Interviewer: The site's most distinctive residue is a tryptophan near the end of a helix, with an arginine two positions further along. It belongs to an FkbM domain-containing methyltransferase from Actinomycetes. Around it lie phenylalanines, lysines and a second arginine-bearing loop. What are the sequences?

Designer: The binder is a three-helix minibinder, and every swap we discuss is in it.
Target: MFLAKAKMKLAIFFLEAWLRPERPAGMQRFGTYYGGWWIPSVDPDAGPAFCVGAGTDVTFDLELLRLGYRVYTADPTPAAVEHVEGLGSDLTFIPVGVWTSVTELEFAQDDVWEESWMIGETTPSGTSTSTVEKMPVTTVRRLVEDAGETEAAVLKLDIEGAEHRVIEQMLGDGMRPLCLCVEFDDHRVRAVIATTKLLRRAGYRLLQIEGLNHVYVREPAAG
Starting binder: DEEEIEEIREYLYKQYKKMQKWVKDAEDKADDDDDDDDDEKENKKQIKKFKKVLKKAFEKLMKALDDGDEDFFEDVEDLVFDEL

The predicted pose of the binder on its target:
Amino acid sequence: MFLAKAKMKLAIFFLEAWLRPERPAGMQRFGTYYGGWWIPSVDPDAGPAFCVGAGTDVTFDLELLRLGYRVYTADPTPAAVEHVEGLGSDLTFIPVGVWTSVTELEFAQDDVWEESWMIGETTPSGTSTSTVEKMPVTTVRRLVEDAGETEAAVLKLDIEGAEHRVIEQMLGDGMRPLCLCVEFDDHRVRAVIATTKLLRRAGYRLLQIEGLNHVYVREPAAG
Amino acid sequence: DEEEIEEIREYLYKQYKKMQKWVKDAEDKADDDDDDDDDEKENKKQIKKFKKVLKKAFEKLMKALDDGDEDFFEDVEDLVFDEL
């Protein structure tokens, strides 16, 4: 309990010291008190928002919808499907996870639905479980294209430890969301630094760190 | 970049003071619980260990910044996450 909190605080301490988020004026925060992101002023007409890894909290997604974005919420888990379908909202829900290829992956879960995680190359907390289910996953490019879009104005990734590999794959196949919101789900400062360096080489600026929630932005191609 | 390193030094000092306060508050909360609880005894032990690691990590970081050694941040990660 104490040690887990202490490691988290030290990780955030080192990330902020090393990465130096810019924290420009004009950012607004959306989402829950403990689970939200600071978003720069991005024109909703610049493109859609894709929110990956909703679980049972789509507050951020709904707030973007209210701002005028076309919002696509993606999560393969039955709990997320049931939650979003029960809302009666105008969110477009896509029951697919995000990974480095189009396939099916085994998701580990205990007897509690909300504690599902992906098994295989990326395992949150590094554990196997007593219950395994196959669920569809796709790449960021395919998710965007299958929705009839060409690029994301906002991409949120909260995918329980797959973020590093998904970001690397996404950049490798040419996708460049204007605003990238990522929750990194580990205390390995080196991995977060490496991913941030990769994003900076691809033209992104790091604007904000709040907890492990990082916000990156790139300039539109026209500048 | 020496200007960037100096800004990191000032930031580290400010955060170190915040962490010391957080540790102090955790110590005060541990004193409010039943001291015979095995979980609270382990919690107090972890607080003491963290205080030592925090001080050592901060001292190493400040020395590395004085020496201009950016690779030290990687060693501090090992210190924190391997020792804790």
The structures and every effect on binding come from a structure prediction model's scoring of the interface; nothing here is measured.

Interviewer: The first mutant changes phenylalanine 50 to isoleucine, glutamate 70 to glutamine, glutamate 77 to leucine and phenylalanine 81 to methionine. What do the old residues do?

Designer: Phe50, on helix 2, packs against the target's Phe2, Ala6 and Leu10. On helix 3, Glu77 pairs with the target's Arg190 and Phe81 covers His187 and Val189. Glu70, in a loop, only grazes Trp18. Together the swaps are computed to be unfavorable, so the starting design remains the incumbent. The model settles on no reliable placement, leaving no new contacts to read. Losing the negative charge opposite Arg190 is one plausible cause.

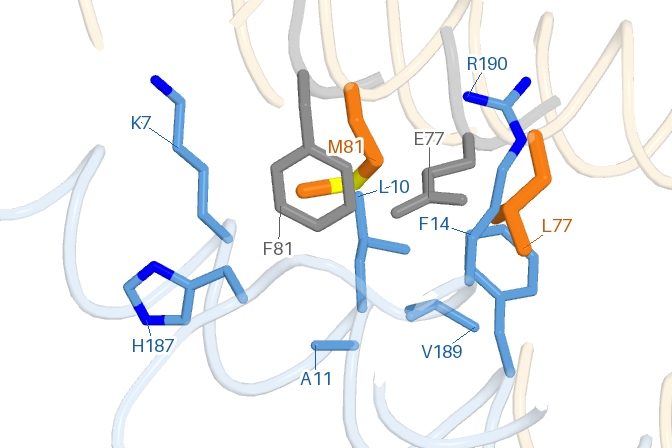
Glutamate 77 to leucine and phenylalanine 81 to methionine near the target's His187, Val189 and Arg190, with old side chains gray, new ones orange and target residues blue. In every panel, a dashed line is a polar contact in that particular model; only those that persist from model to model count as bonds in the text.

Interviewer: Next, glutamine 15 to lysine on helix 1 and valine 80 to phenylalanine on helix 3.

Designer: Gln15 rests on the target's Phe13, and Val80 on Leu10 and Phe14. The modelled interaction stays about the same, and the incumbent is kept. Lys15 gains a salt bridge with the target's Glu16 but sits near the like-charged Arg23. Phe80 reaches more of the surface, adding Ala11 and Val189, while the binder's Asp78 loses its salt bridge with Arg190. Gains and losses may simply offset.

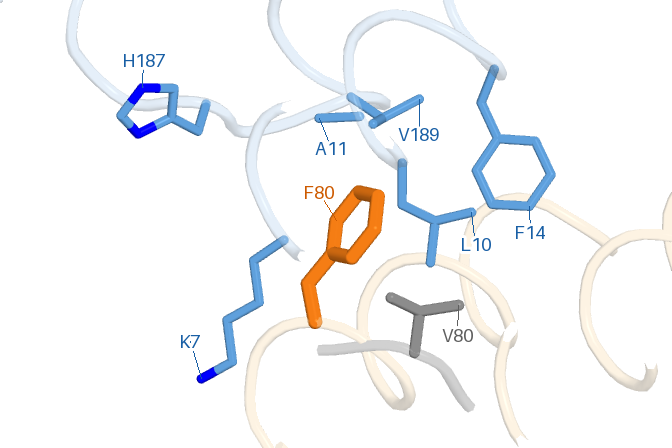
Valine 80 to phenylalanine beside the target's Leu10, Ala11, Phe14 and Val189.

Interviewer: Then glutamine 46 to leucine, glutamate 74 to glutamine and glutamate 77 to lysine.

Designer: Gln46, on helix 2, uses its side chain to hydrogen-bond the backbone of the target's Leu3. Glu74, in a loop, has no lasting contact, and Glu77 still pairs with Arg190. The modelled interaction gets weaker and the incumbent stands. No dependable pose emerges, but Lys77 would probably put positive charge against Arg190.

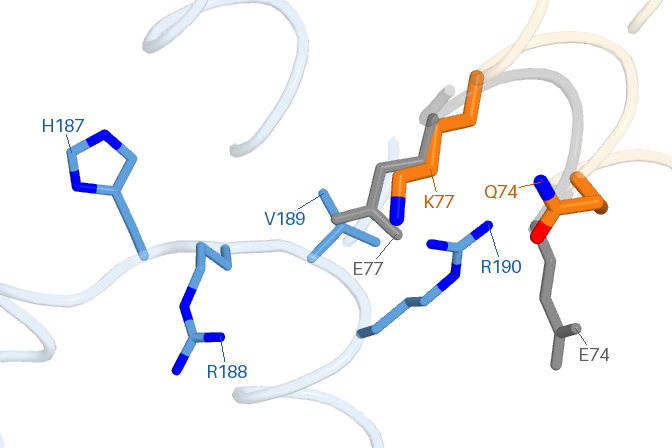
Glutamate 77 to lysine and glutamate 74 to glutamine near the target's Arg188, Val189 and Arg190.

Interviewer: What about tryptophan 22 to isoleucine with phenylalanine 50 to isoleucine?

Designer: Trp22, on helix 1, spreads over the target's Phe2, Lys5, Ala6 and Lys9; Phe50 shares Phe2 and Ala6 and also meets Leu10. This mutant is computed to be unfavorable, and the incumbent holds. The model is unsure where the binder sits. Two aromatic side chains give way to smaller ones, which likely cover this greasy patch less well.

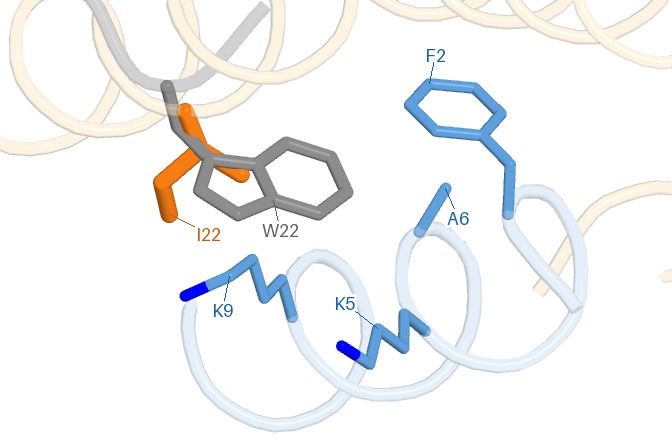
Tryptophan 22 to isoleucine over the target's Phe2, Lys5, Ala6 and Lys9.

Interviewer: Two helix 1 tyrosines come next: tyrosine 11 to aspartate and tyrosine 16 to phenylalanine.

Designer: Tyr11 hydrogen-bonds and packs on the target's Glu16, while Tyr16 makes only slight contact with Phe13. The pair is computed to be favorable, and this mutant becomes the incumbent. Asp11 now forms a salt bridge with the target's Arg20 and packs on Ala17; Phe16 has no steady contact. Opposite charges meeting at Arg20 probably help, though the swaps aren't separated.

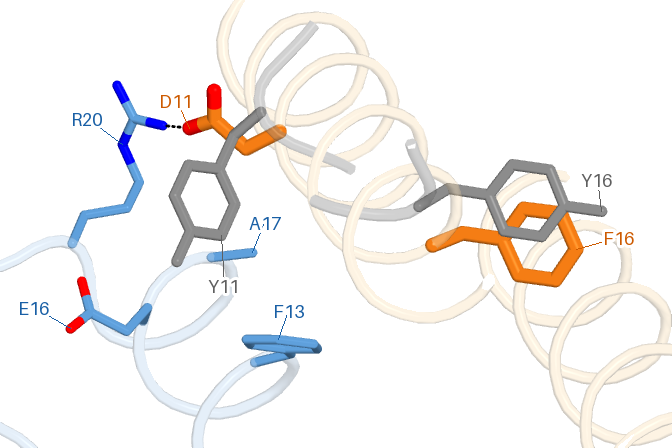
Tyrosine 11 to aspartate and tyrosine 16 to phenylalanine near the target's Phe13, Glu16, Ala17 and Arg20.

Interviewer: Now glutamine 15 to arginine, isoleucine 47 to methionine, phenylalanine 50 to isoleucine and phenylalanine 73 to leucine.

Designer: Gln15 lies on the target's Phe13, Ile47 on Phe2, and Phe50 on Phe2 and Ala6. Phe73, in a loop, touches Trp18, Val189 and Ile193. The modelled interaction gets much weaker, so the incumbent is unchanged. With no trustworthy pose, the blame can't be assigned; less aromatic surface at 50 and 73 is a reasonable suspect.

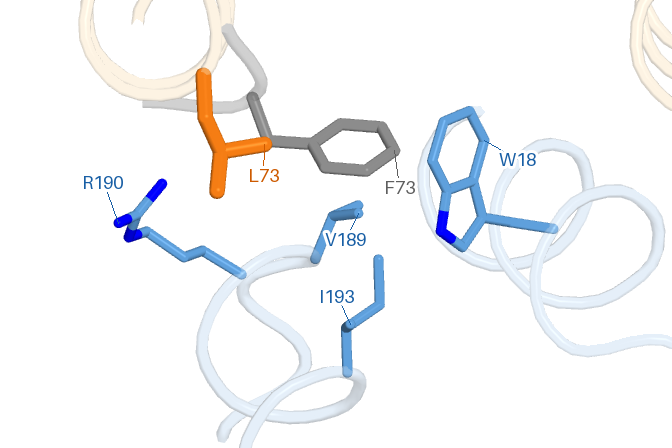
Phenylalanine 73 to leucine near the target's Trp18, Val189 and Ile193.

Interviewer: And glutamine 15 to tryptophan, tryptophan 22 to glutamine, leucine 61 to valine and glutamate 70 to tryptophan?

Designer: Gln15 still meets the target's Phe13, and Trp22 keeps its four-residue patch. Leu61, on helix 2, packs on Phe14, and Glu70 now has a salt bridge with Lys197. This combination is computed to be strongly unfavorable; the incumbent survives. The modelled pose is unreliable. A polar glutamine is probably a poor stand-in for Trp22 against Phe2 and Ala6.

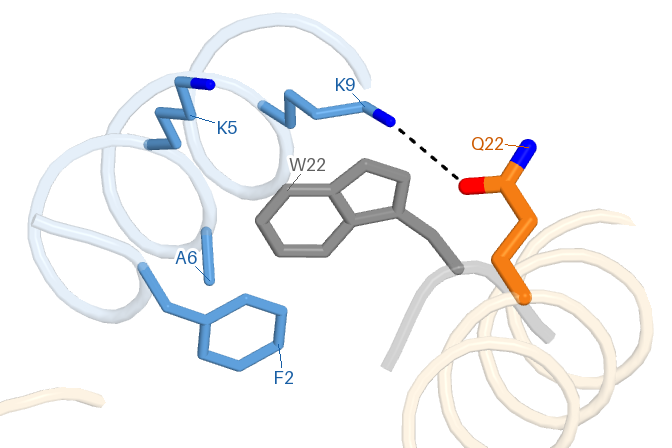
Tryptophan 22 to glutamine over the target's Phe2, Lys5, Ala6 and Lys9.

Interviewer: A gentler-looking set: leucine 12 to isoleucine, tryptophan 22 to phenylalanine, isoleucine 47 to valine and phenylalanine 81 to leucine.

Designer: Leu12, on helix 1, packs on the target's Phe14, Ala17 and Trp18. Trp22 and Ile47 both cover Phe2, and Phe81 packs on Lys7 and hydrogen-bonds it through its own backbone. The modelled interaction gets weaker, and the incumbent remains. Again the prediction commits to no clear pose. Each swap keeps a greasy side chain, so lost shape or size is the likelier issue.

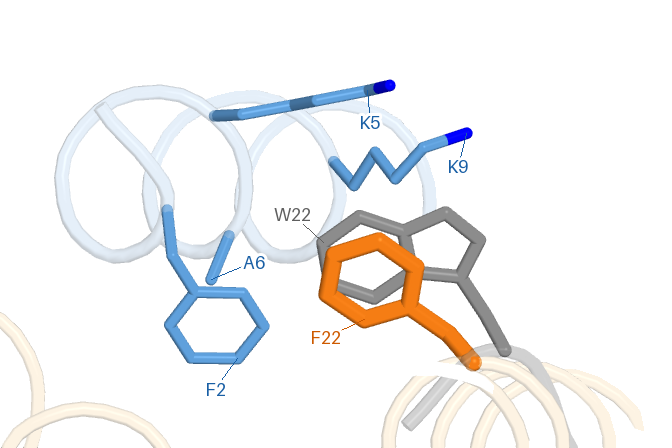
Tryptophan 22 to phenylalanine over the target's Phe2, Lys5, Ala6 and Lys9.

Interviewer: What of aspartate 11 to phenylalanine, phenylalanine 72 to tyrosine and phenylalanine 81 to leucine?

Designer: Asp11 holds the salt bridge with the target's Arg20, Phe72 packs on Trp18 from a loop, and Phe81 sits on Lys7. The trio is computed to be unfavorable, leaving the incumbent in place. No firm contacts can be read from the new pose. Phe11 cannot pair with Arg20's charge, which may be part of the cost.

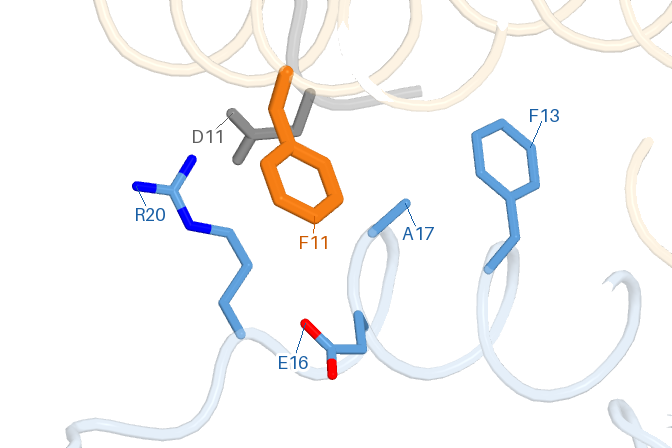
Aspartate 11 to phenylalanine near the target's Phe13, Glu16, Ala17 and Arg20.

Interviewer: Next come isoleucine 8 to histidine, leucine 12 to alanine and aspartate 69 to alanine.

Designer: Ile8, on helix 1, packs on the target's Trp18. Leu12 lies on Phe14, Ala17 and Trp18, and Asp69, in a loop, has no steady contact. The modelled interaction gets much stronger, and this mutant takes over as the incumbent. The side chain of His8 hydrogen-bonds the backbone of Ala17 and packs on Trp18 and Arg20. Ala12 and Ala69 touch the target only lightly. The new polar contact may contribute, but three swaps arrive together.

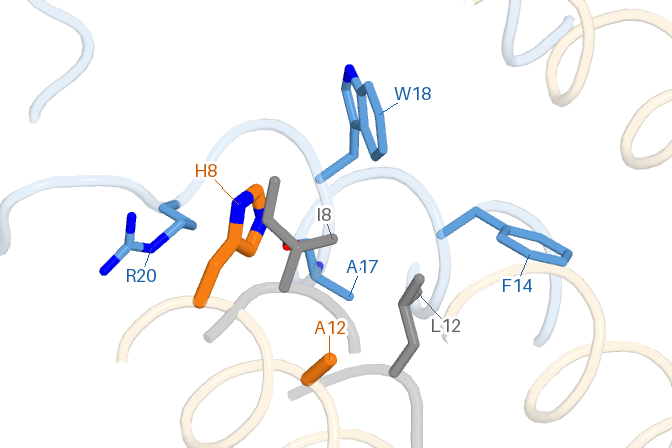
Isoleucine 8 to histidine and leucine 12 to alanine near the target's Phe14, Ala17, Trp18 and Arg20.

Interviewer: Then aspartate 11 to leucine, glutamine 15 to tryptophan and phenylalanine 72 to tryptophan.

Designer: Asp11 pairs with the target's Arg20; Gln15 packs on Phe13, Glu16 and Ala17; Phe72 packs on Phe14 and Trp18. The result is computed to be unfavorable, and the incumbent stays. This time the contacts are legible: Leu11 packs on Trp18 and Arg20, Trp15 spans Leu10, Phe13 and Phe14, and Trp72 keeps its neighbors. More greasy contact evidently doesn't rescue the mutant, perhaps because the charge pairing with Arg20 is gone.

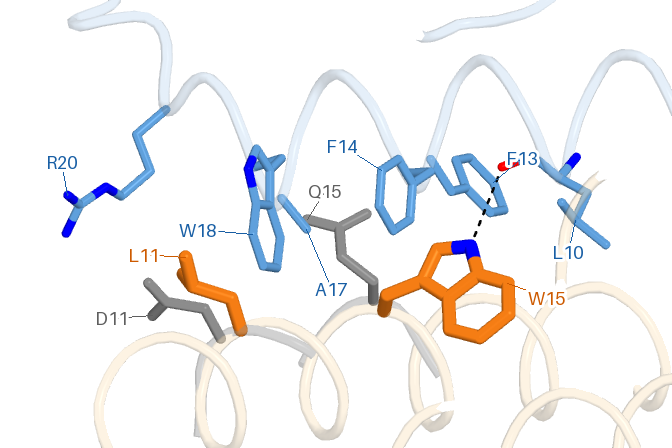
Glutamine 15 to tryptophan and aspartate 11 to leucine near the target's Leu10, Phe13, Phe14, Trp18 and Arg20.

Interviewer: And glutamate 4 to glutamine, glutamate 7 to aspartate, histidine 8 to leucine and glutamate 70 to lysine?

Designer: Glu4 and Glu7, on helix 1, lightly touch the target's Arg20. His8 keeps its hydrogen bond to Ala17, and Glu70 brushes Lys197. The modelled interaction gets far weaker; the incumbent is retained. The pose is too uncertain to interpret, though Lys70 would likely repel Lys197.

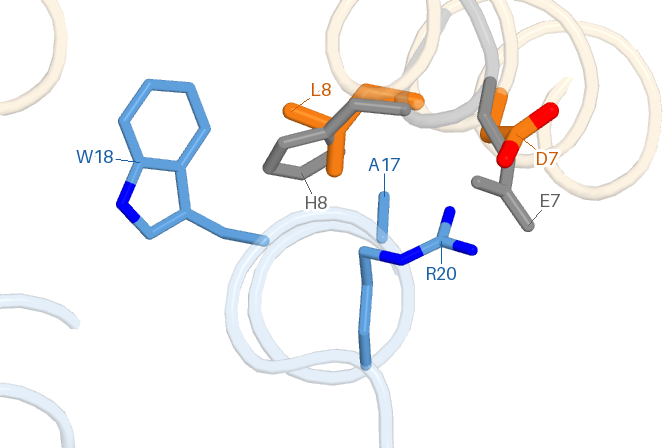
Histidine 8 to leucine and glutamate 7 to aspartate near the target's Ala17, Trp18 and Arg20.

Interviewer: Now glutamine 15 to lysine again, with methionine 19 to leucine, glutamine 46 to glutamate and glutamate 70 to aspartate.

Designer: Gln15 packs on the target's Phe13, Glu16 and Ala17, and Met19, on helix 1, on Lys9 and Phe13. Gln46 contacts Phe2 and the backbone of Leu3, and Glu70 barely meets Lys197. The set is computed to be favorable and becomes the incumbent. Lys15 keeps its predecessor's contacts, Leu19 adds Leu10, and Glu46 hydrogen-bonds the backbone of both Phe2 and Leu3. Asp70 forms a salt bridge with Lys197, a sensible contributor among four.

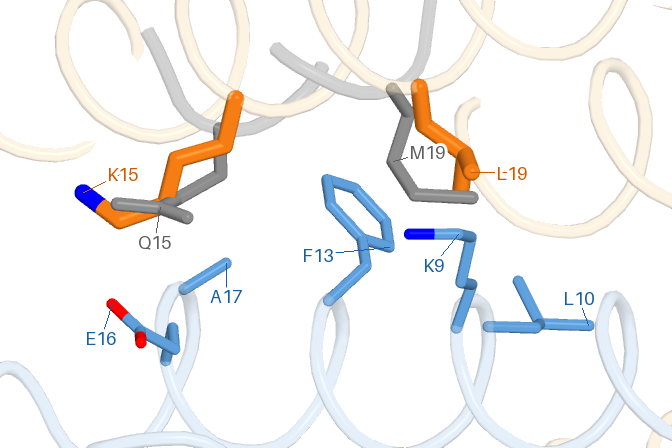
Glutamine 15 to lysine and methionine 19 to leucine near the target's Lys9, Leu10, Phe13, Glu16 and Ala17.

Interviewer: What about glutamate 46 to glycine, phenylalanine 50 to lysine and valine 76 to arginine?

Designer: Glu46 holds those backbone bonds, Phe50 fills the space by the target's Phe2, Ala6 and Leu10, and Val76, on helix 3, packs on Phe14 and Val189. This mutant is computed to be strongly unfavorable, so the incumbent stands. The model finds no convincing pose. Charged side chains at 50 and 76 probably suit these greasy surroundings badly.

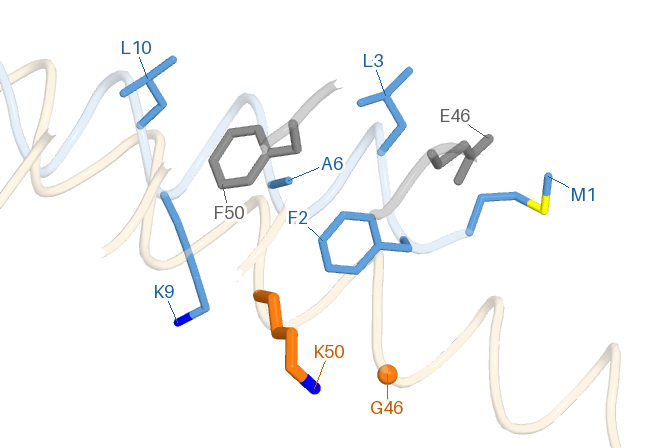
Glutamate 46 to glycine and phenylalanine 50 to lysine near the target's Phe2, Leu3, Ala6 and Leu10.

Interviewer: Then leucine 19 to arginine and glutamate 77 to asparagine.

Designer: Leu19 packs on the target's Lys9, Leu10 and Phe13, while Glu77 pairs with Arg190. The modelled interaction gets much weaker, and the incumbent is untouched. Arg19 does gain a salt bridge with Glu16, but keeps only Phe13 of its old packing. Asn77 has just faint contacts. Losing the negative charge beside Arg190 may outweigh the new pairing.

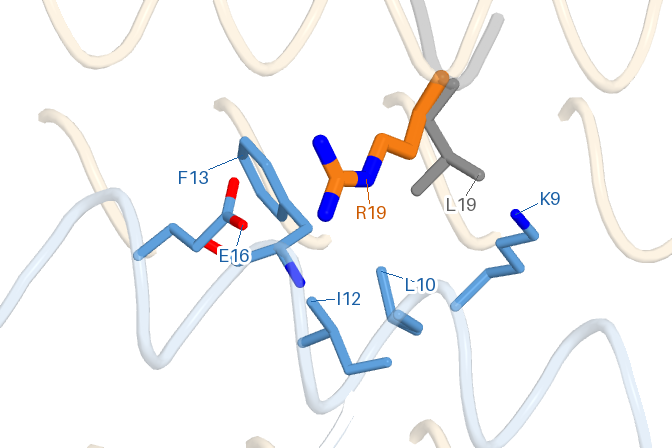
Leucine 19 to arginine near the target's Lys9, Leu10, Phe13 and Glu16.

Interviewer: Three swaps now restore starting residues: histidine 8 to isoleucine, phenylalanine 16 to tyrosine and alanine 69 to aspartate. Phenylalanine 73 to alanine joins them.

Designer: His8 bonds to the target's Ala17, Phe16 packs on Phe13, Ala69 skims Trp18, and Phe73 packs on Trp18, Arg190 and Ile193. The modelled interaction is essentially unchanged, so the incumbent is kept. Ile8 retains Arg20 but not the hydrogen bond, Tyr16 still packs on Phe13, Asp69 still skims Trp18, and Ala73 makes only weak contact. The contacts don't explain why these losses cost so little.

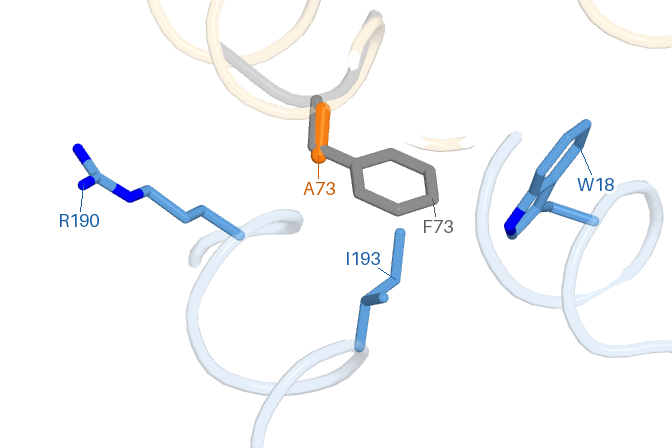
Phenylalanine 73 to alanine near the target's Trp18, Arg190 and Ile193.

Interviewer: And lysine 14 to arginine, leucine 65 to isoleucine and phenylalanine 72 to valine?

Designer: Lys14, on helix 1, has no steady contact. Leu65, on helix 2, packs on the target's Trp18, and Phe72 on Phe14. The trio is computed to be favorable and becomes the incumbent. Arg14 still contacts nothing lasting, Ile65 keeps Trp18, and Val72 only grazes it. Asp70's backbone gains a hydrogen bond to Lys197, but the contacts don't clearly account for the improvement.

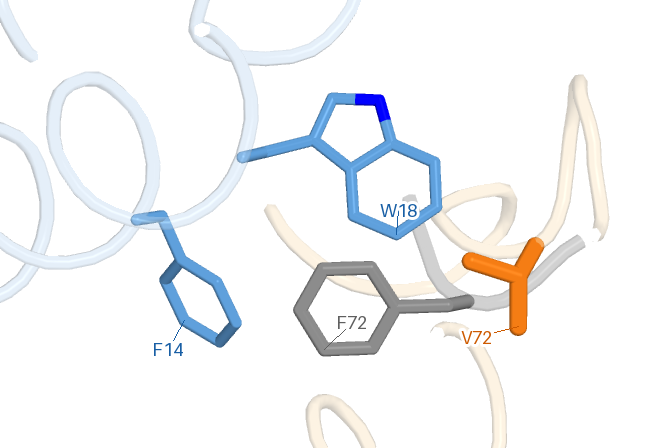
Phenylalanine 72 to valine near the target's Phe14 and Trp18.

Interviewer: So which design finishes best?

Designer: That latest mutant, predicted to bind far better than the starting design, with a confidently modelled interface.
Final binder: DEEEIEEHREDAYRKFKKLQKWVKDAEDKADDDDDDDDDEKENKKEIKKFKKVLKKAFEKLMKAIDDGADDVFEDVEDLVFDEL

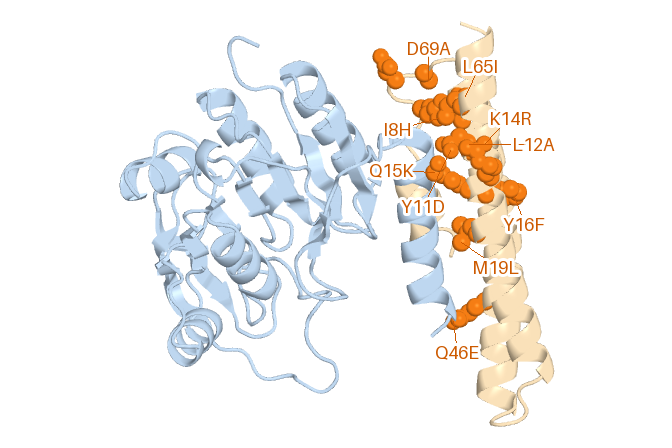
The whole final complex, with the target in pale blue, the binder in pale orange and the side chains that differ from the start as orange spheres.

Interviewer: What does this target want from a binder?

Designer: The predictions favor large aromatics at 22 and 50, over the target's Phe2 and Ala6. Every replacement tried there falls in a weaker mutant, though never alone. Leucine suits 19, beside Leu10 and Phe13. They also favor acids facing the target's basic residues: Asp11 at Arg20, Asp70 at Lys197 and Glu77 at Arg190. Glutamate or glutamine at 46 can reach the backbone of Leu3; leucine and glycine there appear only in weaker mutants.

Other positions are less certain. His8 arrives with a large gain, yet isoleucine returns in a mutant that scores about the same. Phe73 packs broadly, but alanine is tolerated in that same mutant. Lys15 is acceptable near Glu16.

What to avoid is positive charge facing Arg190 or Lys197, charged side chains in the greasy patch around Phe2, Leu10 and Phe14, and trading the Arg20 salt bridge for extra greasy contact. Most swaps are tested in groups, so these are leanings, not isolated effects.